The target is a YchJ-like middle NTF2-like domain-containing protein from Oxalobacter.

Target sequence: MSKTEQKACPCGNPSYADCCQPYLEGKARPPDAVSLMRSRYTAYVLENEEYLRLTWAEENRPSGVIIEKKQPTKWIGLKILRDQEHEDRATVEFIASYKVNGRMQKLHEISRFVKEGSEWVYFDGTYF

Starting minibinder: NAYRVAAGMFAPLIFGLAESDSEKDLRFLEKLVERRSKEGPRAGRDIVELSKEAIEEVRRRLAQ

Modelled complex:
């Protein structure tokens, strides 16, 4: 087996291959909300709309475009502050740094996640 | 104050554009409202609501 060249994960972990790549490629499902949140952030960086739609709670899933390509957002970094999980619900609080029109911004969000069947999906976010 | 929305990363995009003083960005937000106004799921309604607030901010700056 050839050794894979290690590449940092867009979510901030050291290895894409050992972090988000298996989830984005459909080889495994995220086991918890933090893993799901990291993989969705990575999907936004890599513009993977199919993964984002798959991992969105059905009742809140957009019917339109998820990633706006005509006004791109440049993602700079992600910092997870805390997470909580109770039964079939979870929250992840994070700060993401990004640019719109060359202007640096910070996003502070508490994301909510729920289980649909056995799988974690994104529900909504609270923004500060 | 906090916003609770199912807008995904449209929320940070709209927040960033709300600081604009550009007619191009205003037109983008106006078209975004138009495109998403008939979307049935909550995500579309949340995107429209955030965009309308951003439009008011940009219009205020352009009027100065």
């Amino acid at each position: 087996m050839s050794k894979t060249e290690q590449k940092a994960c867009p979510c901030g972990n050291p290895s894409y291959a050992d972090c988000c790549q298996p989830y984005l490629e459909g080889k495994a499902r995220p086991p918890d909300a933090v893993s799901l949140m990291r993989s969705r952030y990575t999907a936004y960086v890599l513009e993977n709309e199919e993964y984002l739609r798959l991992t969105w709670a059905e009742e809140n899933r957009p019917s339109g475009v998820i990633i706006e390509k005509k006004q791109p957002t440049k993602w700079i970094g992600l910092k997870i502050l805390r997470d909580q999980e109770h039964e079939d619900r979870a929250t992840v609080e994070f700060i993401a740094s990004y640019k719109v029109n060359g202007r640096m911004q910070k996003l502070h969000e508490i994301s909510r996640f729920v289980k649909e069947g056995s799988e974690w999906v994104y529900f909504d976010g609270t923004y500060f | 104050n906090a916003y609770r929305v199912a807008a995904g990363m449209f929320a940070p995009l709209i927040f960033g554009l709300a600081e604009s003083d550009s007619e191009k960005d205003l037109r983008f937000l106006e078209k975004l409202v138009e495109r998403r106004s008939k979307e049935g799921p909550r995500a579309g309604r949340d995107i429209v609501e955030l965009s309308k607030e951003a439009i008011e901010e940009v219009r205020r700056r352009l009027a100065q």

Every structure and binding outcome here comes from prediction, and none has been measured.

## Proline 12 to glutamine

The first mutant changes binder proline 12 to glutamine. In the parent (the leading design at any point, for now the starting one), this first-helix proline nestles against the target's Trp75, Tyr98 and Leu107, and its backbone hydrogen-bonds to Tyr98. The mutation is predicted to be very harmful. The binder docks differently, with Gln12 beside target Ile67 and Glu68. A flexible, polar side chain probably cannot replace a compact ring in that hydrophobic patch.

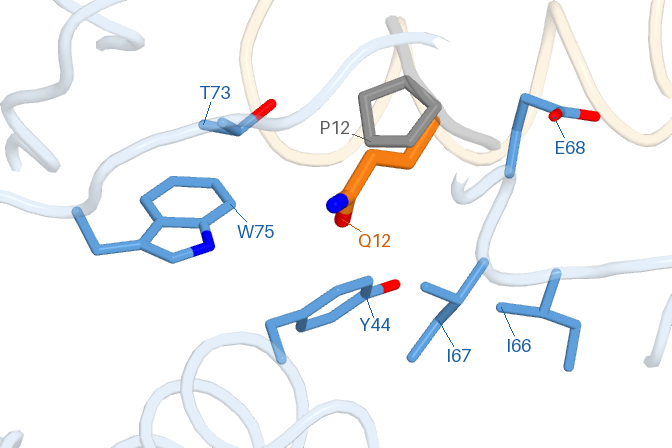
Proline 12 to glutamine near target Ile67, Glu68 and Trp75, with the parent overlaid on the new pose (old side chain gray, new one orange, target residues blue). In every panel, a dashed line is a polar contact in that particular model; only those that persist from model to model count as bonds in the text.

## Leucine 17 to tyrosine

Binder leucine 17, which rests against target Gln71 and Val100 from the first helix, becomes tyrosine. The prediction is that this does serious harm. Tyr17 hydrogen-bonds to Gln71 and reaches Asn101 but leaves Val100, suggesting that the nonpolar contact is worth more than the new polar one.

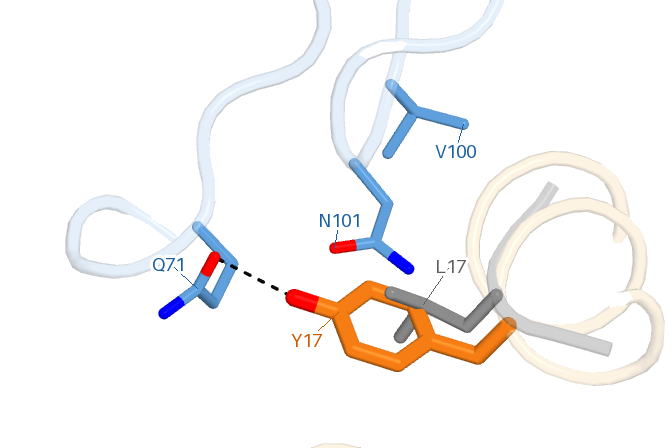
Leucine 17 to tyrosine, with target Gln71, Val100 and Asn101.

## Asparagine 1 to aspartate

At the binder's tip, asparagine 1 only grazes target Tyr127. Changing it to aspartate is predicted to be highly harmful. Asp1 finds no stable partner, the pose shifts, and binder Arg4, Phe10 and Leu13 lose contacts. The local contacts don't explain so large an effect.

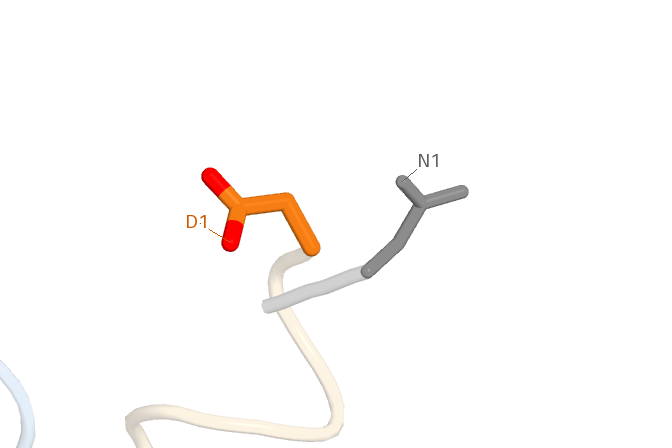
Asparagine 1 to aspartate, with the parent overlaid on the new pose and no target residue near enough to draw.

## Arginine 36 to phenylalanine

In the binder's second helix, arginine 36 hydrogen-bonds to the backbone of target Val65. Its mutation to phenylalanine is predicted to be harmless, with no real gain either, so the parent stays. Phe36 merely brushes Val65, which suggests the hydrogen bond is dispensable.

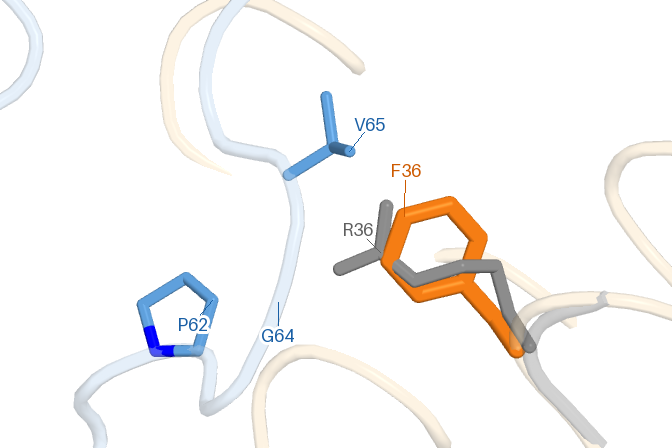
Arginine 36 to phenylalanine, beside target Pro62, Gly64 and Val65.

## Phenylalanine 28 to serine

This mutant takes phenylalanine 28 to serine, replacing a second-helix ring that lies against target Glu68 and Gln71. Considerable harm is predicted. Ser28 hydrogen-bonds to Gln71 and Asn101, while binder Arg36 and Glu39 lose their bonds to the target loop around Ser63. The ring's bulk may keep this helix properly seated.

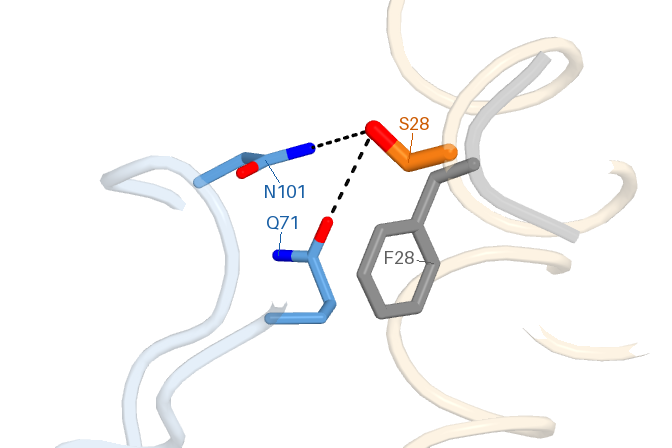
Phenylalanine 28 to serine near target Gln71 and Asn101, with the parent overlaid on the new pose.

## Glutamate 39 to lysine

Binder glutamate 39, late in the second helix, hydrogen-bonds to target Ser63 and to the backbone there and at Gly64. Switching it to lysine is predicted to be severely harmful, and the complex can no longer be modelled reliably. Lysine cannot accept hydrogen bonds as a carboxylate does, which may cost the binder its hold on this loop.

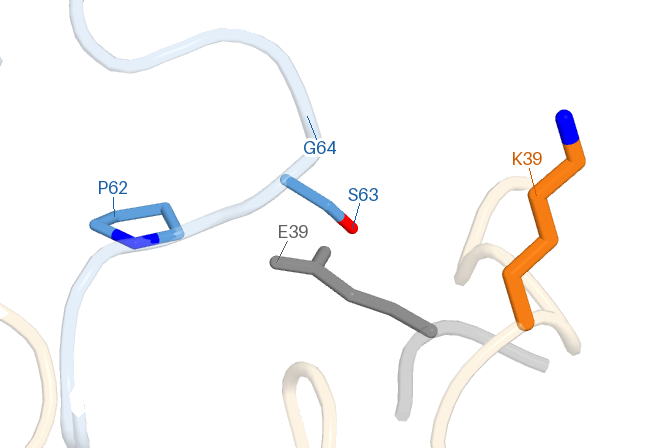
Glutamate 39 to lysine, overlaid on the parent's pose beside target Pro62, Ser63 and Gly64.

## Arginine 4 to tryptophan

Next comes arginine 4 to tryptophan, in the binder's N-terminal loop. The arginine lies against target Asp124 and Arg112, the latter a like charge. This mutation is predicted to be helpful, and the mutant becomes the parent. Trp4 spreads across Ile110, Arg112, Asp124, Gly125 and Thr126. It probably both removes repulsion and covers more of the target's strands. Nearby backbone bonds rearrange: binder Tyr3 moves from target Tyr127 to Thr126, and binder Gly8 bonds to Tyr122.

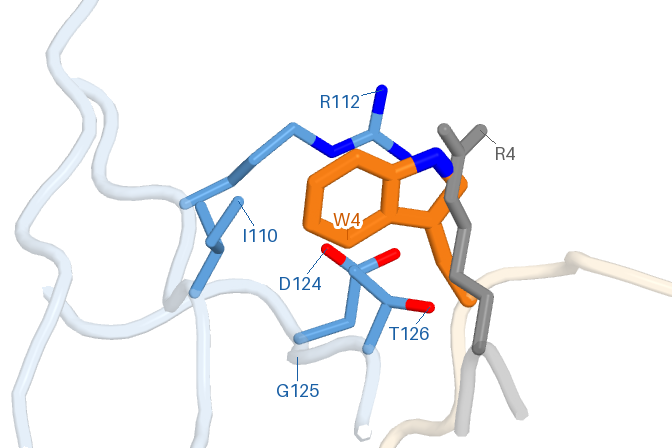
Arginine 4 to tryptophan, with target Ile110, Arg112, Asp124, Gly125 and Thr126.

## Arginine 42 to tyrosine

From the binder's third helix, arginine 42 forms a salt bridge with target Asp124. Mutating it to tyrosine is predicted to be very harmful. Tyr42 settles against Asn60 instead, and binder Gly8 loses its bond to Tyr122. A neutral ring seems a poor substitute for the charge pair.

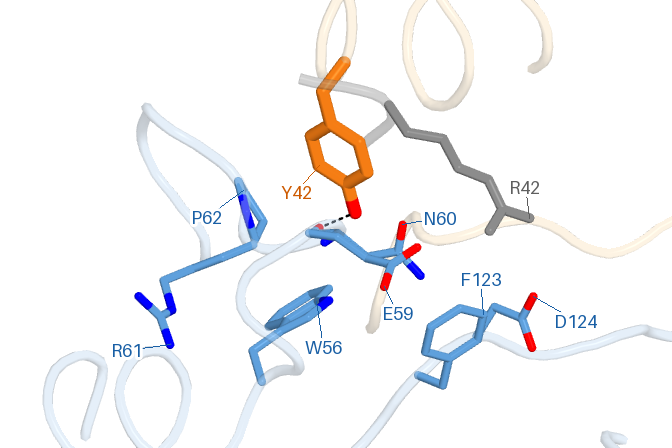
Arginine 42 to tyrosine, near target Asn60, Pro62 and Asp124.

## Valine 5 to methionine

Here binder valine 5 becomes methionine. This loop residue pairs its backbone with target Gly125 and leans on Tyr127. The predicted harm is large, and no dependable docking emerges. Valine's branched side chain favors an extended backbone, so it may support that pairing better than methionine does.

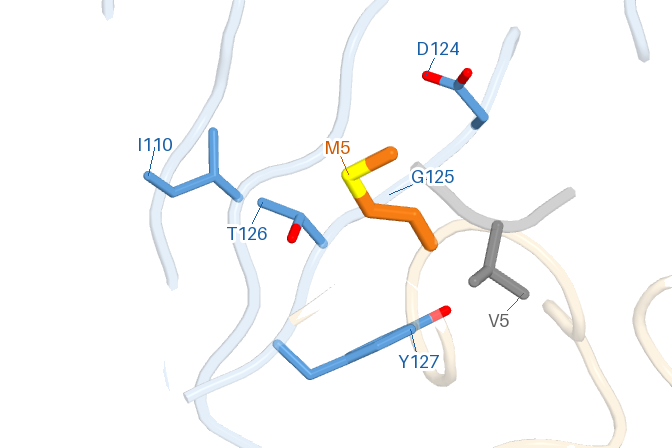
Valine 5 to methionine, overlaid on the parent's pose beside target Gly125 and Tyr127.

## Leucine 13 to isoleucine

Leucine 13, in the binder's first helix, fits among target Glu68, Gln71 and Val100. The change to isoleucine is predicted to be strongly harmful. The binder adopts another pose, with Ile13 against Trp56 and Ile66. Branching closer to the backbone may spoil both the fit and the helix.

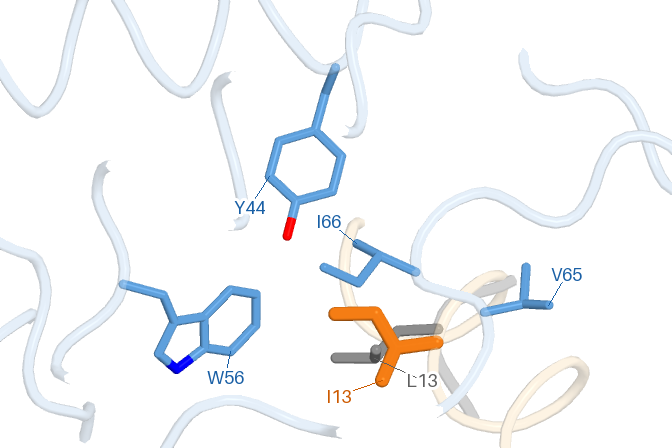
Leucine 13 to isoleucine near target Trp56 and Ile66, with the parent overlaid on the new pose.

## Leucine 17 to alanine

This mutant changes binder leucine 17 to alanine, shortening the side chain that meets target Gln71 and Val100. It is predicted to be very harmful, leaving the binder's placement uncertain. Taken with the tyrosine result, this suggests the site wants a medium-sized aliphatic group that sits on Val100.

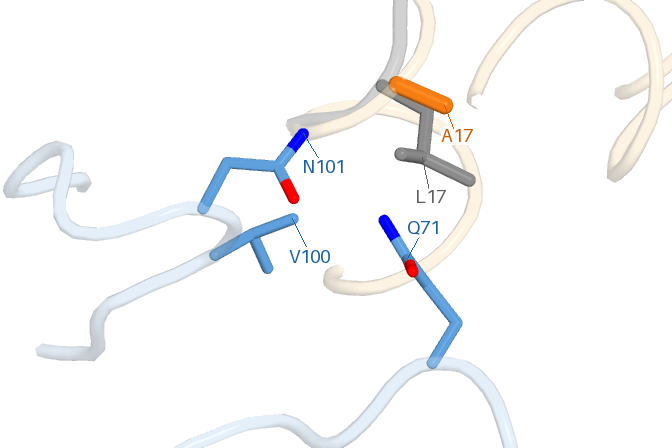
Leucine 17 to alanine, overlaid on the parent's pose beside target Gln71, Val100 and Asn101.

## Alanine 7 to phenylalanine

Alanine 7, in the binder's N-terminal loop, makes only faint contact with target Trp56 and Tyr122. Replacing it with phenylalanine is predicted to do great harm. Phe7 lies against Tyr127 instead, and binder Glu19 loses a hydrogen bond to Gln105. Although binder Met9 gains contacts, the loop may have to strain to accommodate the ring.

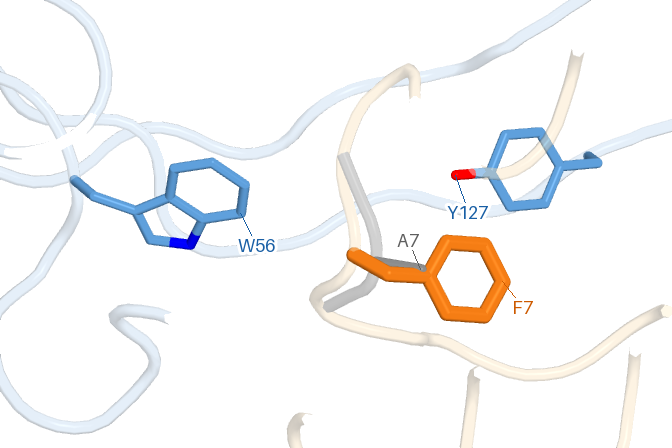
Alanine 7 to phenylalanine, with target Trp56 and Tyr127.

## Alanine 43 to arginine

Binder alanine 43, a third-helix residue tucked against target Pro62, becomes arginine. The result is predicted to be highly harmful. Arg43 contacts Asn60, and neighboring Arg42 loses its salt bridge to target Asp124. The long side chain likely pushes the helix out of place.

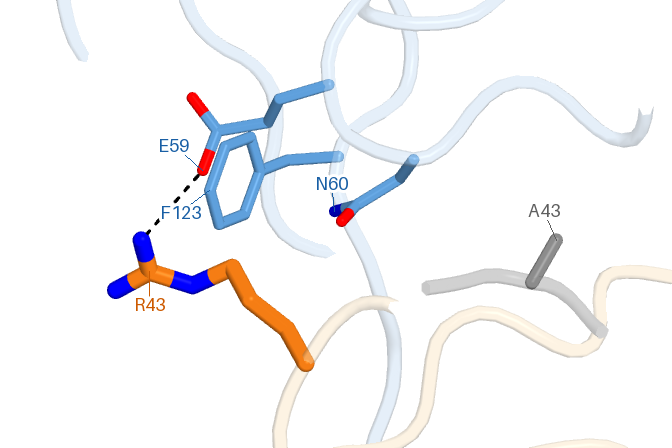
Alanine 43 to arginine near target Glu59, Asn60 and Phe123, with the parent overlaid on the new pose.

## Proline 41 to asparagine

Between the binder's second and third helices, proline 41 touches target Ser63. Changing it to asparagine is predicted to be helpful, and this mutant takes over as parent, keeping Trp4. Asn41 only skims Arg61, Pro62 and Ser63, while binder Glu19 trades target Gln105 for Arg103. These contacts don't readily explain the gain, but asparagine may relax the turn or cap the next helix.

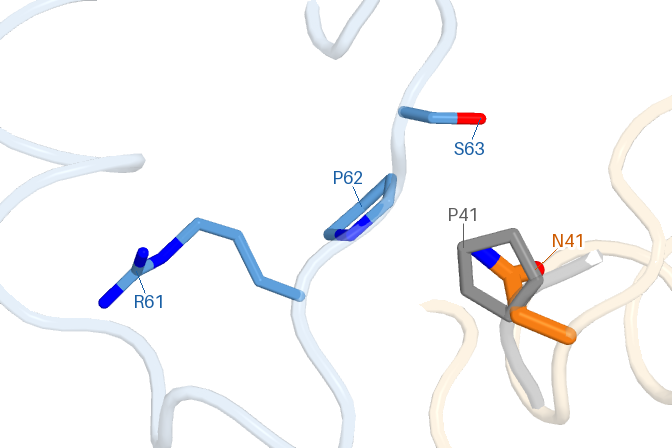
Proline 41 to asparagine, beside target Arg61, Pro62 and Ser63.

## Glycine 8 to isoleucine

Just before the binder's first helix, glycine 8 sits in light contact with target Tyr44, Trp56, Tyr122 and Tyr127. Mutation to isoleucine is predicted to be severely harmful. Ile8 presses against Glu109, Tyr122, Gly125 and Tyr127, but binder Val5 and Ala11 lose Tyr127, and Met9 loses its backbone bond to Tyr44. The added bulk appears to wedge its neighbors away.

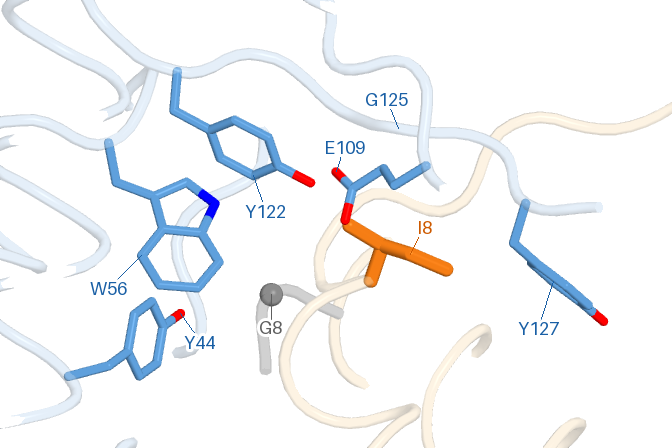
Glycine 8 to isoleucine, among target Tyr44, Glu109, Tyr122 and Tyr127.

## Phenylalanine 15 to histidine

Binder phenylalanine 15, which covers target Leu107 and Tyr127 from the first helix, becomes histidine. This is predicted to be harmful, though less so than the earlier losses. His15 gives up both partners and just brushes Tyr98 and Gln105. Its smaller, polar ring probably suits the hydrophobic surface less well.

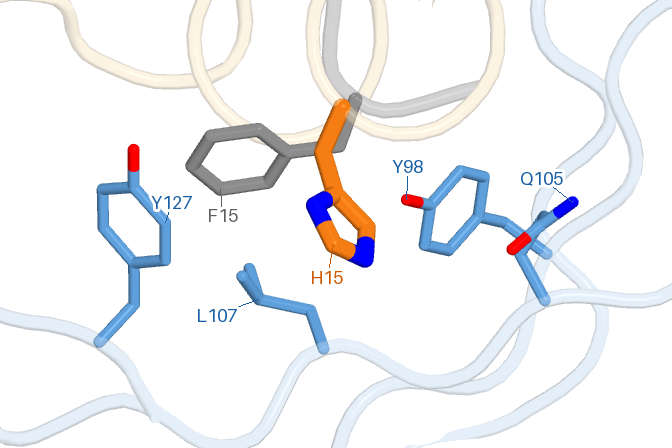
Phenylalanine 15 to histidine, with target Tyr98, Gln105, Leu107 and Tyr127.

## Alanine 7 to leucine

This mutant takes binder alanine 7 to leucine, at the loop position that grazes target Trp56 and Tyr122. Substantial harm is predicted. Leu7 has no consistent partner, the pose shifts, and binder Leu13 loses target Val100. As with phenylalanine, there seems to be too little room for a large side chain.

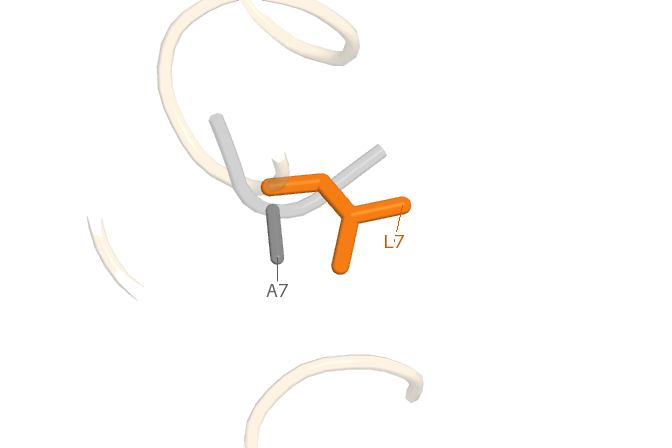
Alanine 7 to leucine, with the parent overlaid on the new pose and no target residue near enough to draw.

## Methionine 9 to phenylalanine

At the start of the binder's first helix, methionine 9 lies against target Tyr44 and Trp75, with a backbone hydrogen bond to Tyr44. Its mutation to phenylalanine is predicted to be helpful and is kept. Phe9 preserves those contacts and adds Tyr41, Phe94 and Leu107. A rigid ring likely fills this largely aromatic pocket better than a slim, flexible chain.

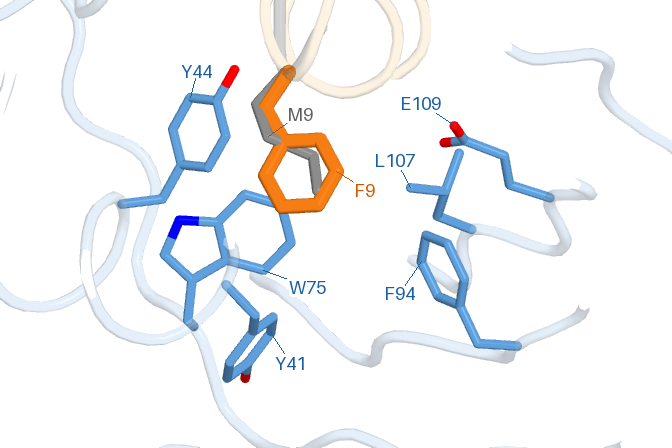
Methionine 9 to phenylalanine, among target Tyr41, Tyr44, Trp75, Phe94 and Leu107.

## What the target wants

The best design combines arginine 4 to tryptophan, proline 41 to asparagine and methionine 9 to phenylalanine. It is predicted to bind far better than the starting design, with a confidently modelled interface.

Final minibinder: NAYWVAAGFFAPLIFGLAESDSEKDLRFLEKLVERRSKEGNRAGRDIVELSKEAIEEVRRRLAQ

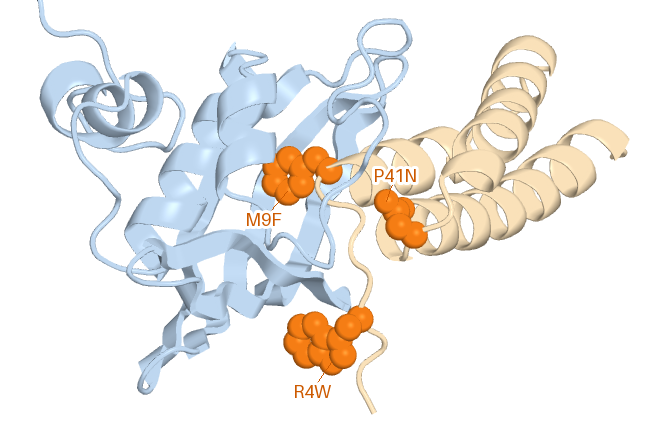
The final complex, with the target pale blue, the binder pale orange and the mutated side chains as orange spheres.

The predictions favor a largely hydrophobic interface built on the binder's N-terminal loop and first helix. They call for aromatic rings at binder position 4, over target Ile110 and Arg112, at position 9, in the pocket lined by Tyr41, Tyr44, Trp75 and Phe94, and at position 15, over Leu107 and Tyr127. Shape matters in between: valine at 5 beside target Tyr127, proline at 12 against Trp75 and Tyr98, and leucines at 13 and 17 on Val100.

On the other helices, the predictions favor binder Phe28 against target Glu68 and Gln71, Glu39 hydrogen-bonding to Ser63, and Arg42 paired with Asp124. Asparagine is preferred to proline at binder position 41, while position 36 tolerates phenylalanine.

They argue against bulky side chains at binder positions 7, 8 and 43, a positive charge at 4, aspartate at 1, and trading established nonpolar contacts for new hydrogen bonds.